Biochemist: The starting design is an antibody Fv against a YD repeat-containing protein from Bacillales.

Target: MAVFVLMLKEFEDEERVVYQYGPNEDLMGRIEYDKKNGVINQLSQIDSQEFADEFFFKRAGRRLSRMIIKENQNFVDRTTIES

Starting Fv: VH: EVQLVESGGGLVQPGGSLRLSCAASGFRFKVSPMNWVRQAPGKGLEWVGEIDRKSKGGTTHYAESVKGRFTISRDDSKNSLYLQMNSLKTEDTAVYYCARFPKIDDGSFDIDGDEAPWGQGTTVTVSS VL: DIVMTQTPLSLSVTPGQPASISCKSSQSLLDSYGDNALNWVLQKPGQSPQRLIYEASKRASGVPDRFSGSGSGTDFTLKISRVEAEDVGVYYCMQSYNGYTFGQGTKLEIK

This is the structural model for those sequences.
Amino acid sequence: MAVFVLMLKEFEDEERVVYQYGPNEDLMGRIEYDKKNGVINQLSQIDSQEFADEFFFKRAGRRLSRMIIKENQNFVDRTTIES
Amino acid sequence: EVQLVESGGGLVQPGGSLRLSCAASGFRFKVSPMNWVRQAPGKGLEWVGEIDRKSKGGTTHYAESVKGRFTISRDDSKNSLYLQMNSLKTEDTAVYYCARFPKIDDGSFDIDGDEAPWGQGTTVTVSS
Amino acid sequence: DIVMTQTPLSLSVTPGQPASISCKSSQSLLDSYGDNALNWVLQKPGQSPQRLIYEASKRASGVPDRFSGSGSGTDFTLKISRVEAEDVGVYYCMQSYNGYTFGQGTKLEIK
């Protein structure tokens, strides 16, 4: 059975872009791309006994990195990652 | 295009020192952890050590066989990785590769987490 | 330290036939991210190493789909469904769970 990671753009400005990431819209951590320093940071974890944050964070970070490196910094509003 | 080019290899006597360089291009070097791997003549691959990105402290780790003798450093302004080798032994004779091994811990992500370029290598010969 | 053991150390294959290489680790490579930290690397004659497989089963960019990886925990396998002449070289497994450790290598030759 495939596991999906949902990413929703929270906001974007000249300094950063922030996404919520998680198994569903009710259970989200937050990830950012810091445009000034060129790094991805975790702003908050998924708080759940059922869903391991590390699993979702890793996949969200990969998708965000693809937007940065291969998609010309085109940060989409909503995307999913099938695992 | 992604490229890693090593230089600085040569012939050196046991007990001597040598400094290797690795020039990087085509990827975000300053956010990338970097590694040295060596291959003795006719032998397999052996990891030498790593250096993390400076925004994570630039932490280094080494294989036991080189700890205390080898030092890895980086200069992000020059997209360059270095290996300082001191107290060289004949068993250090090898081709030395620089390589990127992706990490996931804080912004080392790339496409699918799998971009892992290797250089062509530079040869170090330690002989009397 | 994590020890990586490959079998066989040498393999001679008729073109078009399958090949299979085993890699065993001294401890589980299943990490806290839910992934196996196991990689396959190929060094073709006279060339630098190149990554083929990461996270046990994921092909690196540009790697033909005749290469597949499988396994979990301590036991891993690389398969080539139809060996071609360009596949000759030495195949290494490498753990990336804690530090990095290569297997001894498996030399693949065309018979």

How does it sit?

Structural biologist: Numbering sequentially along each chain, heavy Phe109 in CDR-H3 nestles between target Ile40, on a strand, and helical Lys58, Gly61 and Arg62. Light Asp35 forms salt bridges with target Lys58 and Arg59, and light Glu55 with Lys58 and Arg62. All structures and binding changes here are computed, not measured.

Biochemist: What do heavy Ser108→Gln and Gly113→Tyr do?

Structural biologist: Computed binding goes up sharply, and this becomes the parent sequence. Neither old residue had a steady contact. Now heavy Gln108 hydrogen-bonds to target Asn41, while heavy Tyr113 bonds to target Lys58 and lies against it and Arg62. The pose shifts, pairing the backbones of heavy Gly107 and Phe109 with target Gln42 and Ile40. Neither swap can take sole credit.

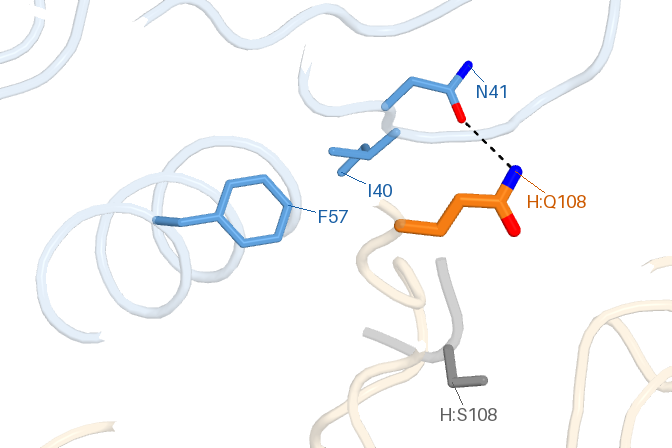
Heavy Ser108→Gln near target Ile40, Asn41 and Phe57, overlaid on the new pose, with the old side chain gray, the new orange and target residues blue. Only one of the repeated predictions is pictured each time, with dashes for its possible hydrogen bonds; the description keeps to bonds found in a majority of the models.

Biochemist: And heavy Gln108→Arg with Ile111→Glu?

Structural biologist: That is a far poorer predicted binder. The arginine keeps the bond to target Asn41, but heavy Ile111 lay against target Ile40, Ile68 and Ile69. Glutamate finds new hydrogen bonds, yet its charge probably suits that greasy patch badly.

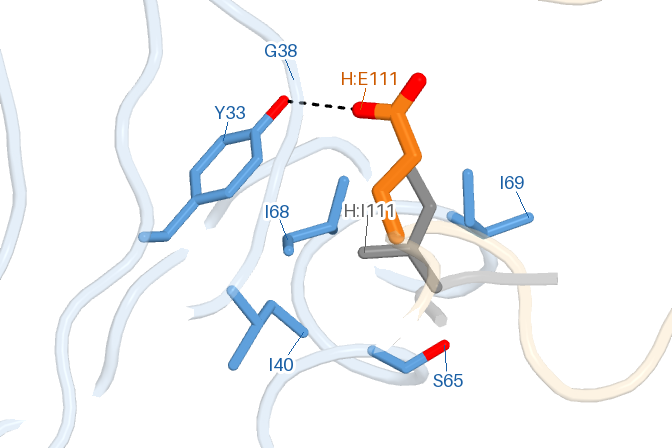
Heavy Ile111→Glu among target Tyr33, Ile40, Ile68 and Ile69.

Biochemist: What about heavy Asp110→Leu and Ile111→Trp, with light Tyr54→Thr?

Structural biologist: The candidate comes out far behind in the prediction. In a shifted pose, leucine takes over target Ile40 and Ile68, while tryptophan and threonine have no stable partner. Both backbone bonds to the target strand disappear, which may outweigh the new packing.

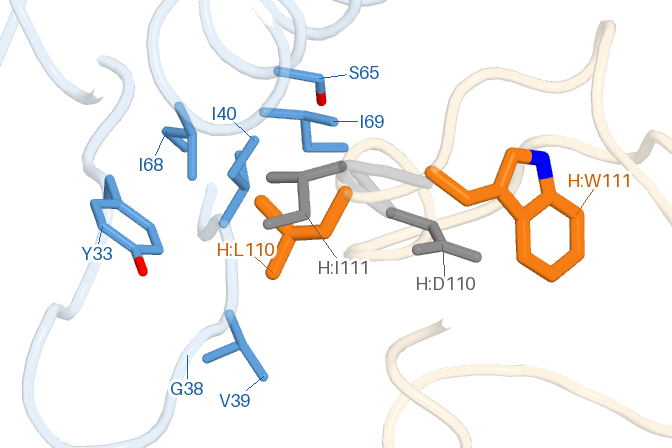
Heavy Asp110→Leu and Ile111→Trp near target Ile40 and Ile68, overlaid on the new pose.

Biochemist: Heavy Arg28→Lys and Gly107→Ala?

Structural biologist: These are predicted to be very damaging. Lysine lacks arginine's hydrogen bond to the target Gly38 backbone, and alanine loses glycine's to target Gln42. The salt bridge from heavy Asp114 to target Arg62 also goes.

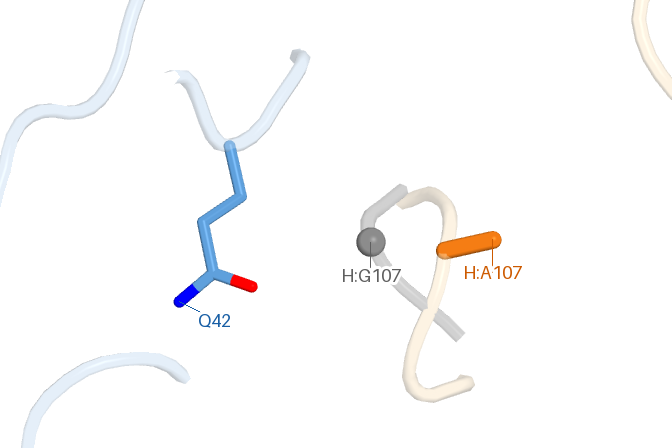
Heavy Gly107→Ala beside target Gln42.

Biochemist: How do heavy Ile111→Phe and light Tyr33→Asn fare?

Structural biologist: Computed binding drops steeply, and no reliable pose emerges. Phenylalanine may fit the target's isoleucine patch poorly, or asparagine may miss tyrosine's packing against target Glu54 and Lys58, but both ideas are conjecture.

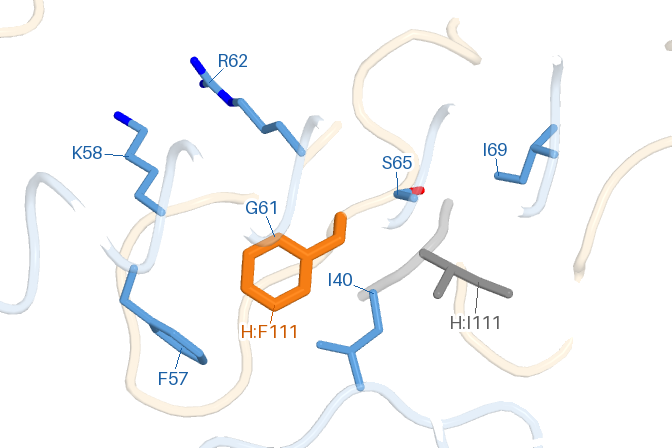
Heavy Ile111→Phe with target Ile40, Ser65 and Ile69.

Biochemist: Take heavy Ile111→Pro and Tyr113→Val, plus light Tyr97→Leu.

Structural biologist: They are expected to reduce affinity greatly. Proline reaches target Ile40 but no longer Ile68 or Ile69. Valine loses the bond to target Lys58 and only grazes Arg62. Light position 97 has no steady contact either way, so lost heavy-chain packing is the likelier cause.

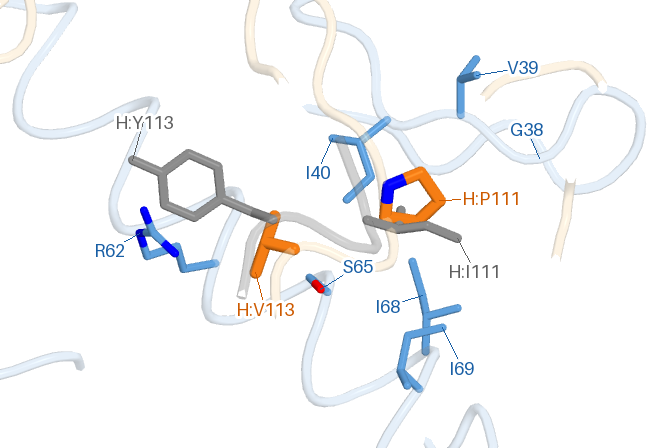
Heavy Ile111→Pro and Tyr113→Val near target Ile40, Arg62 and Ile68.

Biochemist: What of heavy Gly107→Asp with light Tyr54→Trp?

Structural biologist: The prediction puts this far behind. Neither new residue engages the target steadily. The backbone bond to target Gln42 is lost, and heavy Tyr113 lets go of target Lys58, suggesting a disturbance along the loop.

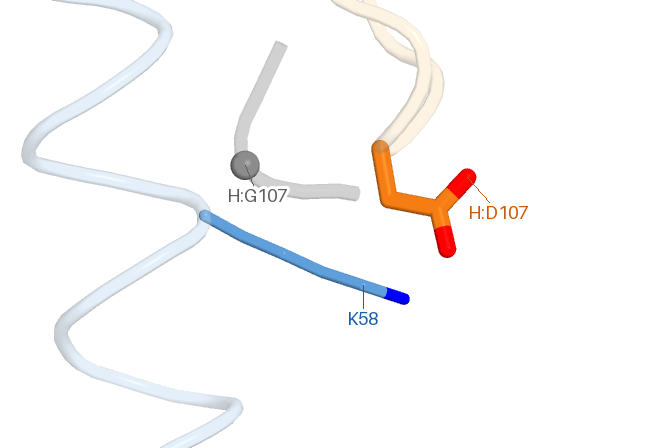
Heavy Gly107→Asp with target Lys58, overlaid on the new pose.

Biochemist: And heavy Arg28→His, with light Tyr33→Arg and Lys58→Val?

Structural biologist: Computed binding goes down. Histidine loses target Gly38, while valine removes a positive charge beside target Arg62. Light Arg33 keeps tyrosine's contacts but brings its own charge near target Lys58 and Arg59, which may repel it.

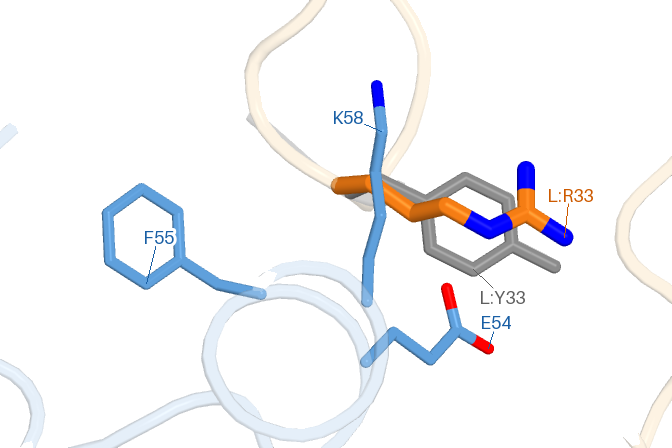
Light Tyr33→Arg against target Glu54, Phe55 and Lys58.

Biochemist: Suppose the swaps are heavy Arg28→Lys, Gly107→Asn and Tyr113→Glu.

Structural biologist: That gives a poorer predicted binder. Lysine again loses target Gly38, but asparagine preserves the backbone bond to target Gln42, so that bond does not strictly require glycine. Glutamate forms a salt bridge with target Arg62, perhaps too little to replace tyrosine's hold on target Lys58.

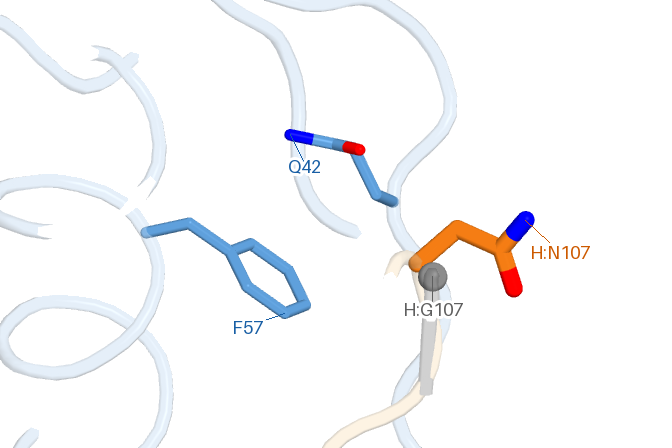
Heavy Gly107→Asn near target Gln42 and Phe57.

Biochemist: Heavy Gly107→Gln, with light Ser32→Thr and Asp35→Glu?

Structural biologist: Together they are predicted to be severely damaging. The parent sequence's bond to target Gln42 and salt bridges to Lys58 and Arg59 are at stake, but the pose is too uncertain to show what fails.

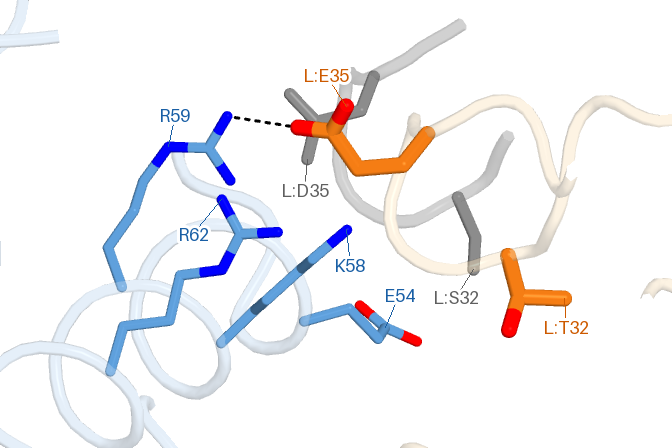
Light Asp35→Glu and Ser32→Thr with target Glu54, Lys58 and Arg59.

Biochemist: What about heavy Arg28→Lys and Asp110→Pro, with light Lys58→Arg?

Structural biologist: This candidate comes out ahead in the prediction and becomes the parent sequence. Light Arg58 rests against target Arg62 despite their like charges. Proline, like the aspartate before it, only brushes the target, but may stiffen the loop. Light Asp35 gains a salt bridge to target Arg62 as heavy Asp114 loses one. The bond to target Gly38 goes too, so it appears dispensable.

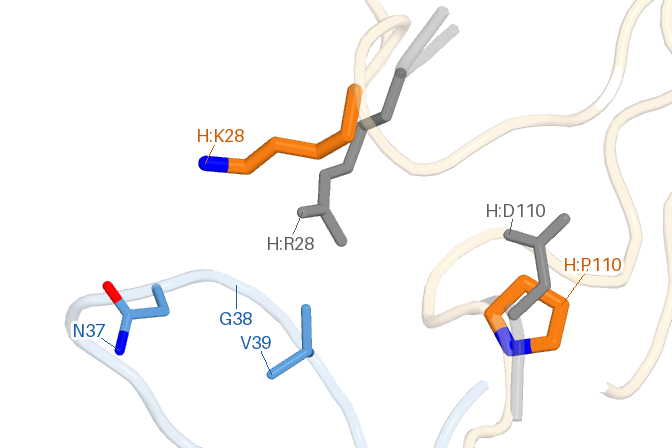
Heavy Arg28→Lys and Asp110→Pro with target Asn37, Gly38 and Val39.

Biochemist: How about heavy Ile104→Asn and light Tyr33→Met?

Structural biologist: Expected affinity falls a long way. Asparagine gives up isoleucine's packing against target Lys58, and heavy Tyr113 loses its bond to that lysine. Methionine keeps tyrosine's packing but not the backbone bond to target Arg59. Enclosing target Lys58 probably matters.

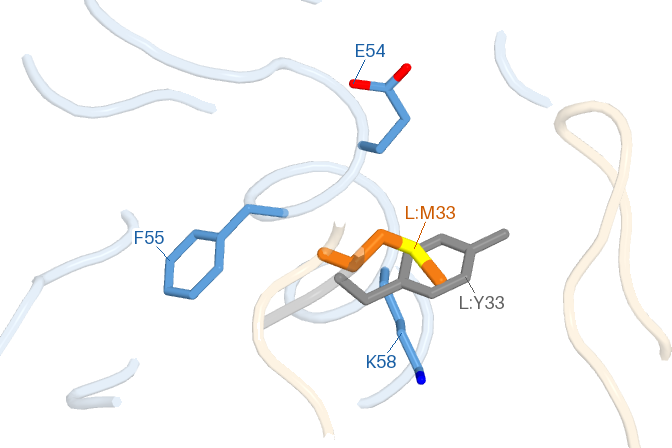
Light Tyr33→Met beside target Glu54, Phe55 and Lys58.

Biochemist: Light Ser32→Tyr and Glu55→Tyr?

Structural biologist: They make a much poorer predicted binder, without a trustworthy pose. In the parent sequence, the serine hydrogen-bonds to target Glu54 and the glutamate pairs with target Lys58 and Arg62. Removing that negative charge is a plausible cost.

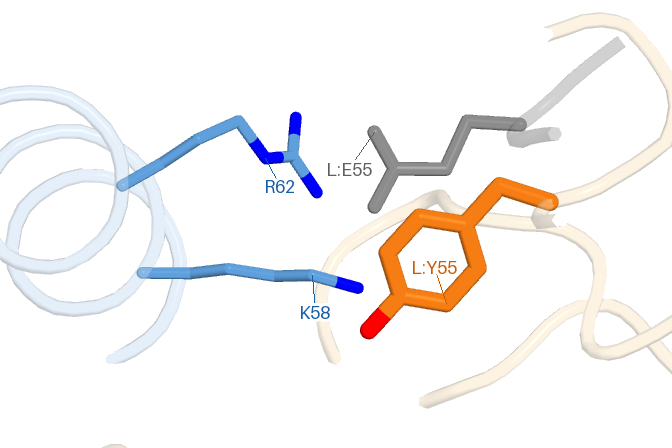
Light Glu55→Tyr with target Lys58 and Arg62.

Biochemist: And heavy Phe109→Thr and Tyr113→Leu, with light Asp35→Gly?

Structural biologist: Computed binding goes down heavily. The candidate cannot be placed with confidence, but it lacks the central ring, the hydroxyl that could bond to target Lys58, and an acid that paired with the target's basic helix. Any of these could contribute.

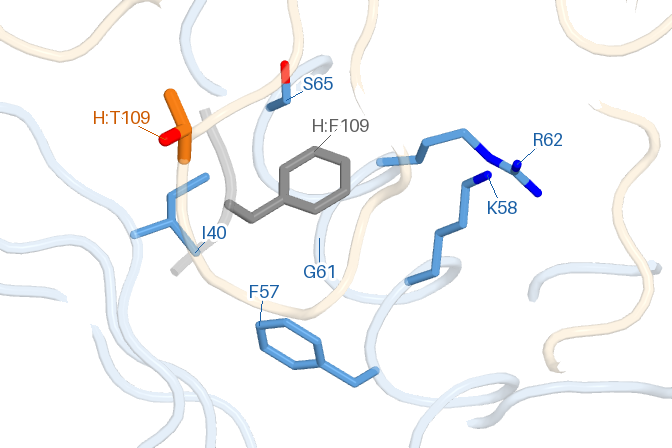
Heavy Phe109→Thr among target Ile40, Phe57 and Arg62, laid onto the earlier pose.

Biochemist: What happens with heavy Gly107→Tyr and Gln108→Phe?

Structural biologist: The pair is expected to reduce affinity substantially. The bonds to target Gln42 and Asn41 vanish, and heavy Phe108 replaces heavy Phe109 as the backbone partner of target Ile40. The loop seems to slip by a residue, drawing heavy Phe109 away from target Ile40 and Lys58.

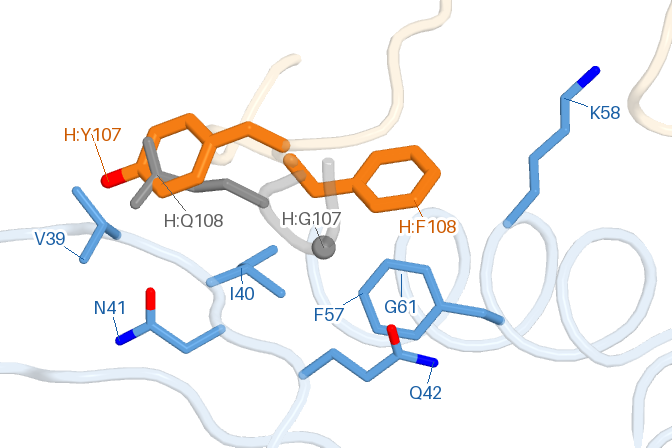
Heavy Gln108→Phe and Gly107→Tyr near target Ile40, Asn41, Gln42 and Phe57.

Biochemist: Which candidate is best overall?

Structural biologist: The one combining heavy Arg28→Lys, Ser108→Gln, Asp110→Pro and Gly113→Tyr with light Lys58→Arg. It is a far better predicted binder than the start, with a confidently modelled interface.

Its sequence: VH: EVQLVESGGGLVQPGGSLRLSCAASGFKFKVSPMNWVRQAPGKGLEWVGEIDRKSKGGTTHYAESVKGRFTISRDDSKNSLYLQMNSLKTEDTAVYYCARFPKIDDGQFPIDYDEAPWGQGTTVTVSS VL: DIVMTQTPLSLSVTPGQPASISCKSSQSLLDSYGDNALNWVLQKPGQSPQRLIYEASRRASGVPDRFSGSGSGTDFTLKISRVEAEDVGVYYCMQSYNGYTFGQGTKLEIK

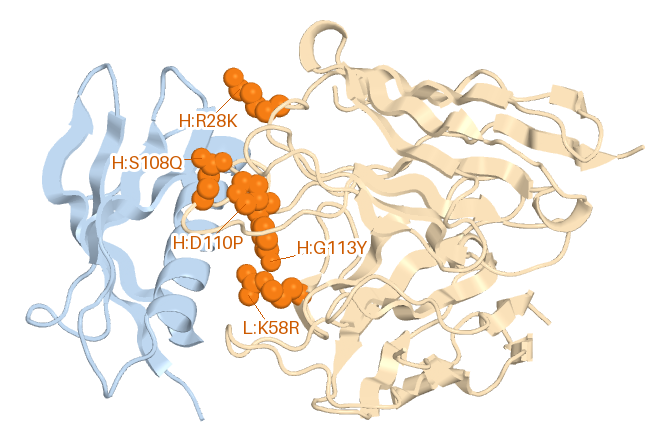
The whole final complex, target pale blue and binder pale orange, with side chains that differ from the start as orange spheres.

Biochemist: So what does this target want?

Structural biologist: The predictions favor a CDR-H3 that pairs its backbone with target Ile40 and Gln42, with glycine at heavy 107 and a hydrogen-bonding side chain at heavy 108 for target Asn41. They favor heavy Phe109 between strand and helix, and heavy Ile111 against target Ile40 and Ile68. Around target Lys58, Arg59 and Arg62, they prefer the acids light Asp35 and Glu55, with packing from heavy Ile104, heavy Tyr113 and light Tyr33.

They disfavor enlarging heavy Gly107, putting charge or rings at heavy 111, and removing those acids or aromatic side chains. Since every candidate combines swaps, each single-position preference remains an inference.